Scientist: A phenylalanine sits on a helix of our target, a DRBM domain-containing protein from Mycena, facing a 67-residue minibinder.

The target sequence is: MYYRMAQPQPPPPPRDHNRTQLNNICQRRGDVIEYSDSQTGPLNAAQWTSVVYLNRYEYGRGTGSTKGSAQERAAFQALALIARGY

The starting binder is: DFIEFGREFFEGYPDPEEAREEFAELFDEFRRNFGGSRNARIRRVFREAEADFAEFLREMDEAEAAQ

Predicted complex (target, then binder):
């Protein structure tokens, strides 16, 4: 395979820890969670950017080679803010 | 808490070195988004998370050395 991938790192193991945890917390708090996903970069090497909002406020922003990994990275930031009381 | 969040994150990886690299990359992305906020509460939250992150990495180094 001579073509180089734009993102050589594999995604994390198939676990959606951050998104699942964030969803559970939002259900308990009554928060409305939304993801805004966009594809960036060249067509053949595009990256995904996802922004997660709780009650329309931005709580995290992540990038990844797939939509799911970008959302997972965005959820990481939201959990970090919540873990420290935000 | 942030430390427990970090431990649960590491359970998802078979290789602790790979988990460490990914966690550090995720935290760097977090720093870029929130580390320079003009909001004093957010800056405090971020600095506390940085301290927890540094402590978490030390705990991982100690666990590896004890093996």
């Amino acid at each position: 395979m001579y073509y180089r991938m734009a993102q050589p790192q594999p995604p994390p193991p198939p676990r959606d820890h951050n998104r699942t945890q964030l969803n559970n917390i939002c259900q308990r708090r009554g928060d409305v969670i939304e993801y805004s996903d966009s594809q960036t970069g060249p067509l053949n090497a595009a990256q995904w950017t996802s922004v997660v909002y709780l009650n329309r406020y931005e709580y995290g922003r992540g990038t990844g080679s797939t939509k799911g990994s970008a959302q997972e990275r965005a959820a990481f930031q939201a959990l970090a803010l919540i873990a420290r009381g935000y | 808490d942030f430390i427990e969040f970090g431990r649960e994150f590491f359970e998802g990886y078979p290789d602790p070195e790979e988990a460490r690299e990914e966690f550090a990359e995720l935290f760097d992305e977090f720093r870029r988004n929130f580390g320079g906020s003009r909001n004093a509460r957010i800056r405090r939250v971020f600095r506390e998370a940085e301290a927890d992150f540094a402590e978490f990495l030390r705990e991982m180094d100690e666990a590896e050395a004890a093996q």

Colleague: That is the target's F76. Every structure and binding outcome we discuss is computed, not measured.

Scientist: With F23G and D52I in the binder, is binding tightened or loosened?

Colleague: Greatly loosened, by the look of the prediction. Binder F23 originally rests against target F76, and D52 forms a salt bridge with target R84. This candidate has no reliable placement; losing the ring, the charge or both could be responsible.

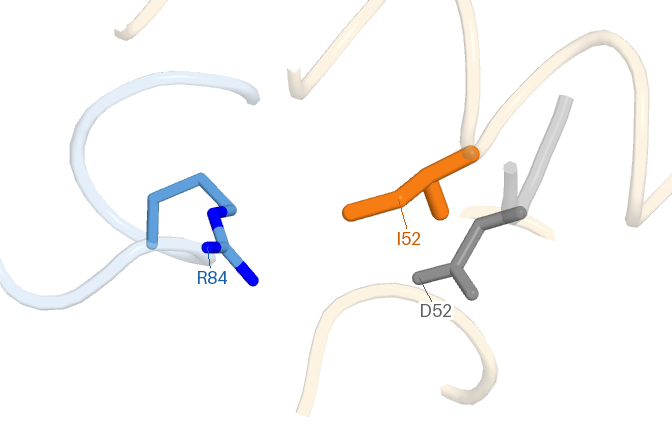
D52I is shown beside target R84, with the old side chain gray, the new orange and target residues blue. Throughout, dashed lines are the polar contacts of just the one model drawn; the description keeps to bonds found in a majority of the models.

Scientist: Is binding diminished in the F9I and G12N candidate?

Colleague: Yes, it is predicted to be. Neither original residue touches the target steadily, and the new pose is uncertain, so contacts don't explain it.

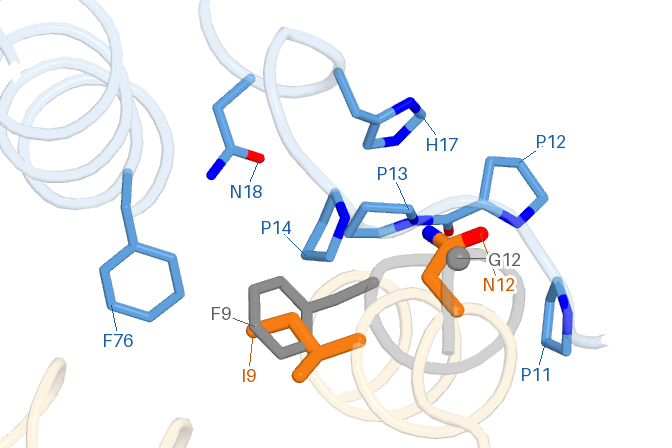
F9I and G12N appear with target P11 to P14, H17, N18 and F76.

Scientist: Does D1S do anything to binding at all?

Colleague: Not really, it's modelled as neutral. Aspartate and serine both just graze target A83. The starting design remains the current lead.

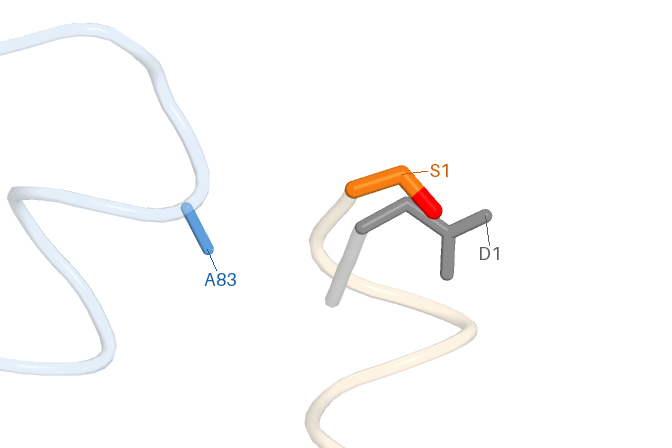
D1S is drawn beside target A83.

Scientist: Do F30M and N33S tighten binding or loosen it?

Colleague: They loosen it, as predicted here. Binder F30 lies against target Q77, A80 and L81, while N33 hydrogen-bonds to target Q77 and the R61 backbone. The new placement is unclear, but methionine may cover less surface, and serine may fall short.

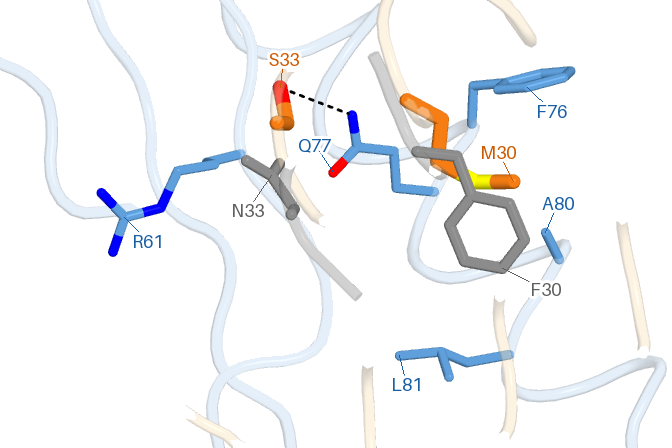
F30M and N33S appear with target R61, F76, Q77, A80 and L81.

Scientist: Is binding diminished with E11D?

Colleague: No, predicted binding is undiminished. Neither acid keeps a target contact. Binder E8 gains a backbone hydrogen bond with target H17, without evident benefit, so E11 stays.

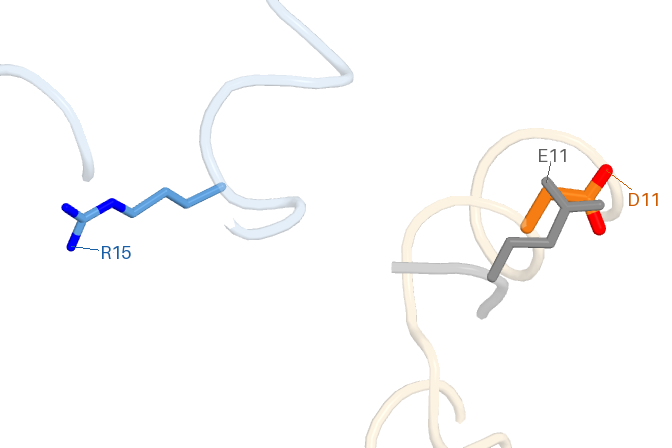
E11D is shown with target R15.

Scientist: Does F30R affect binding at all?

Colleague: Yes, it sharply weakens predicted binding, leaving no dependable pose. Arginine's charge probably suits the nonpolar patch at target A80 and L81 much less than phenylalanine's ring does.

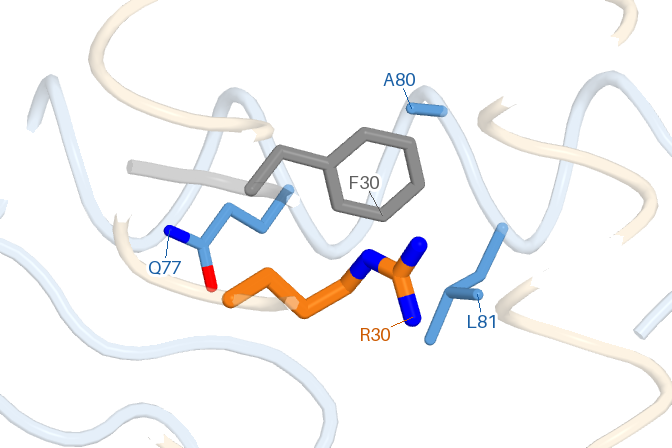
F30R is laid onto the earlier design's pose beside target Q77, A80 and L81.

Scientist: With G12Q and Y13I, is binding tighter or looser?

Colleague: Looser, the modelling suggests. Binder G12 has no steady partner, while Y13 leans on target P12. Aromatic rings often suit prolines, but with paired changes and an unresolved pose, neither can be singled out.

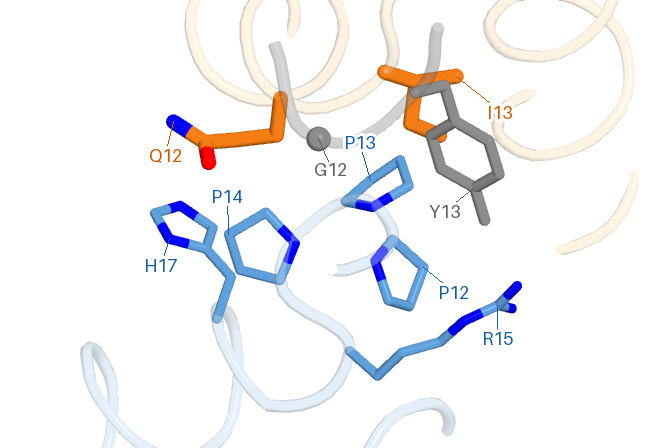
G12Q and Y13I appear with target P12 to R15 and H17.

Scientist: Is binding reduced in the E25Y and I42T candidate?

Colleague: Yes, computed binding drops. Binder E25 only brushes target R73, whereas I42 packs against target Y86. Smaller, polar threonine might weaken that packing, though the pose is doubtful and tyrosine could also contribute.

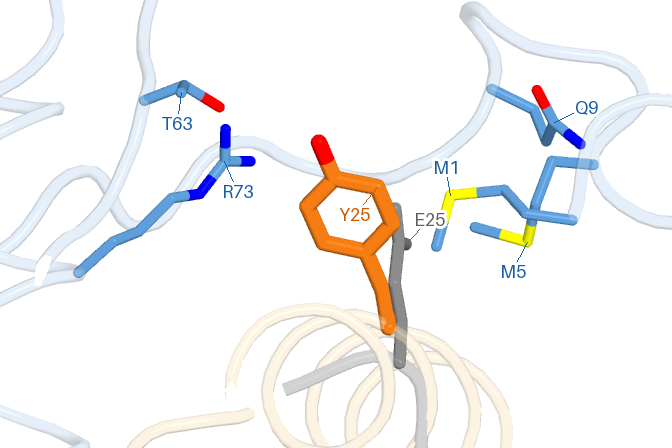
E25Y is drawn with target residues including T63 and R73.

Scientist: Does I42L do anything to binding?

Colleague: Yes, it strengthens predicted binding. Leucine keeps the contact with target Y86 and also reaches L81. Branching farther from the backbone seems to fit this hydrophobic spot better. This becomes the current lead.

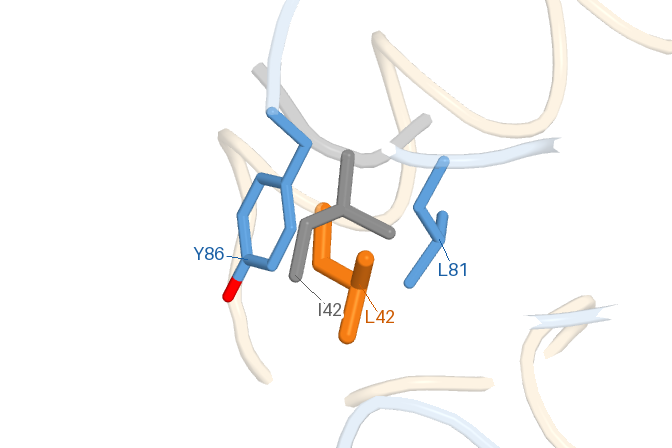
I42L is shown beside target L81 and Y86.

Scientist: With G6A and A49I added, is binding tightened or loosened?

Colleague: Tightened, going by the prediction, and both carry forward. Binder A49 hardly reaches target R84, but isoleucine meets A80, L81 and R84. Binder A6, like the glycine, has no steady contact, though it may stabilize its helix. Elsewhere, binder F9 and Y13 gain packing on target P14, while F2 and D52 lose theirs on target A83 and R84, respectively. Either substitution could be helping.

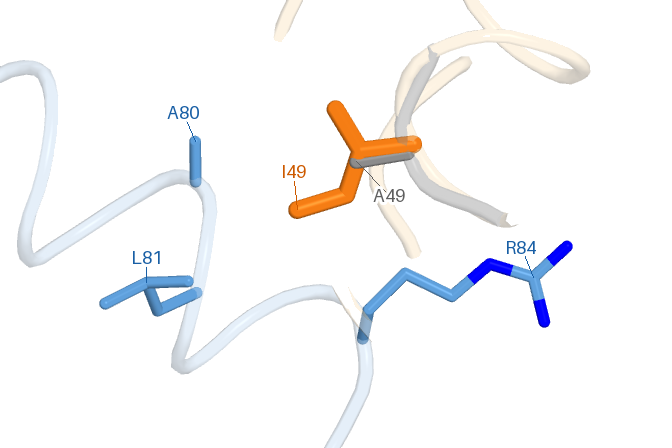
A49I appears with target A80, L81 and R84.

Scientist: Is binding diminished with E29L and F34Y?

Colleague: Yes, heavily, in the model. Binder E29 hydrogen-bonds to target T63 and pairs with R73's charge; leucine can do neither and merely touches R73. Binder F34 lies on target Y59, G60 and Q77, whereas tyrosine instead hydrogen-bonds to E58 and the R61 backbone. Other contacts shift too, including binder F30 leaving target A80, so the cause may be shared.

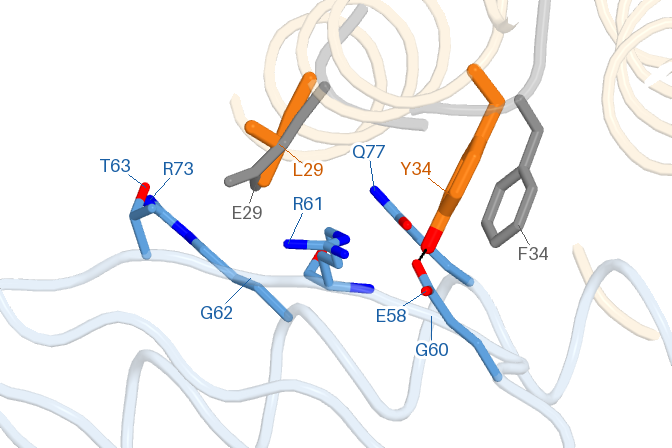
E29L and F34Y appear with target E58, G60 to T63, R73 and Q77.

Scientist: Do D1S and G12L together do anything to binding?

Colleague: Yes, they're predicted to strengthen it, giving a new current lead. Binder G12 only skims the target's prolines, while leucine settles against P13 and H17. Binder D52 regains packing on target R84, although F9 and Y13 leave target P14. Serine still just grazes target A83 and is neutral alone, so leucine's added nonpolar surface is the likelier explanation.

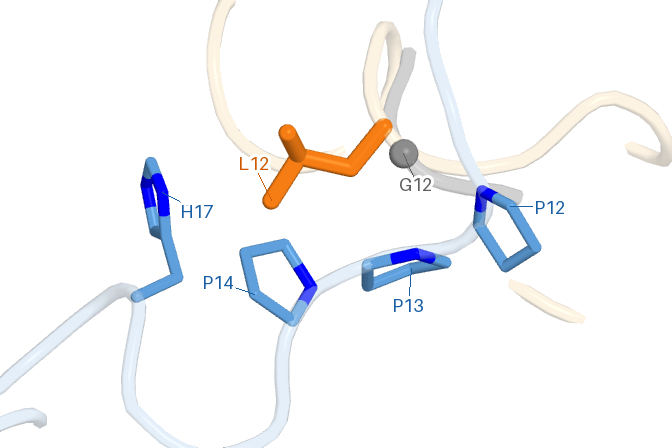
G12L is shown with target P12, P13, P14 and H17.

Scientist: With F23L and I49F, does binding tighten or loosen?

Colleague: It loosens greatly in the prediction, with no trustworthy pose. Leucine removes the binder's ring beside target F76, and phenylalanine may be too bulky where isoleucine meets target L81 and R84. The effects can't be separated.

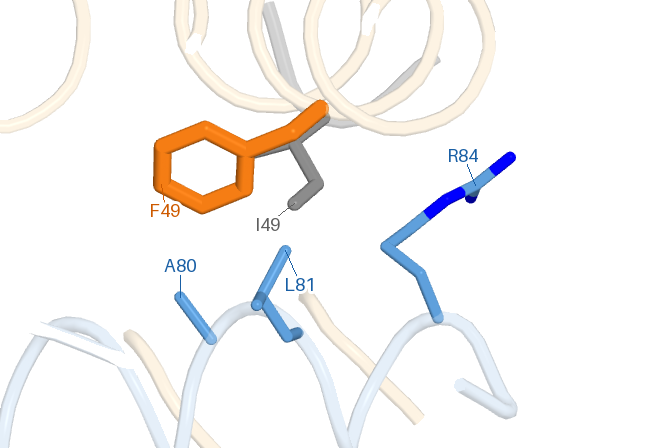
I49F is drawn beside target A80, L81 and R84.

Scientist: Is binding diminished in the F2Y and L12F candidate?

Colleague: Yes, a large loss is expected. Binder position 2 still touches target A80, position 12 keeps target H17 while trading P13 for P14, and binder D52 loses packing on target R84. These modest shifts don't explain so large a drop.

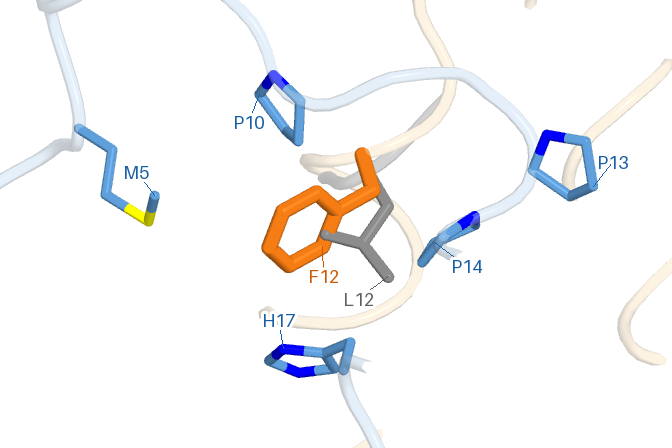
L12F appears with target residues including P13, P14 and H17.

Scientist: Does Y13F change binding at all?

Colleague: Not really, it's computed to be neutral. Tyrosine touches target P13 and phenylalanine has no lasting contact, so that interaction seems dispensable here. The current lead keeps Y13.

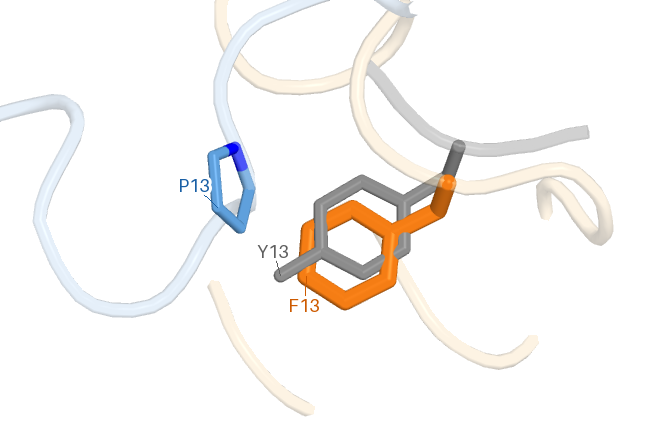
Y13F is shown with target P13.

Scientist: With G36N and E48S, is binding tightened or loosened?

Colleague: Tightened, according to the model, and both join the current lead. Binder loop position 36 has no steady contact either way. Serine still touches target R84 but gives up glutamate's salt bridge, so the contacts leave the gain unexplained.

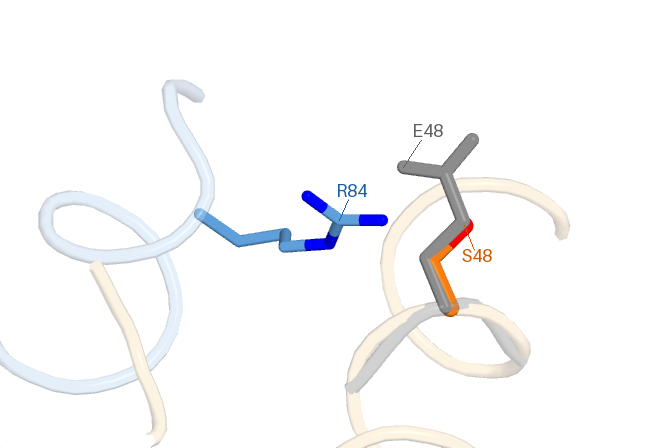
E48S is drawn beside target R84.

Scientist: Is binding diminished with D52E and E64L?

Colleague: Yes, predicted binding falls steeply. Binder E52 retains the salt bridge to target R84, and position 64 has no steady contact before or after. Despite new contacts elsewhere, binder F2 and F30 leave target A80, and N33 loses its hydrogen bond to target Q77. The longer acid might displace the binder, but E64L could matter too.

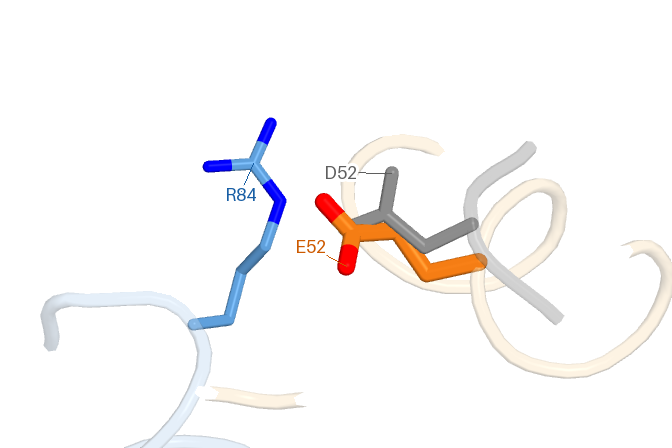
D52E appears beside target R84.

Scientist: Which design comes out best overall?

Colleague: The one carrying D1S, G6A, G12L, G36N, I42L, E48S and A49I. It is predicted to bind far better than the start, with a confidently modelled interface.

Its sequence is: SFIEFAREFFELYPDPEEAREEFAELFDEFRRNFGNSRNARLRRVFRSIEADFAEFLREMDEAEAAQ

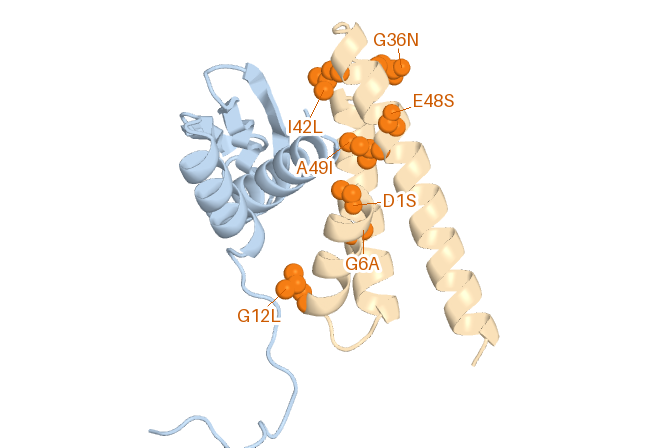
The final complex shows the target in pale blue and the binder in pale orange, with side chains changed from the start as orange spheres.

Scientist: So what does this target want from a binder?

Colleague: The predictions favor hydrophobic cover for its helix: binder F5, F9, F23 and L26 around target F76, and binder F2, F30 and F34 across target A80 and L81. Aliphatic side chains extend that cover, with binder L42 on target L81 and Y86, I49 on target L81 and R84, and L12 by the target's prolines and H17. Polar partners complete it: binder E29 for target T63 and R73, N33 for target R61 and Q77, and D52 for target R84, whose salt bridge from position 48 appears unnecessary.

The clearest thing to avoid is arginine at binder position 30. More tentatively, since these changes come in pairs, the predictions disfavor removing the binder's rings at 23 and 30, adding rings at 12 and 49, adding hydroxyls to F2 and F34, or replacing E29, N33 and D52.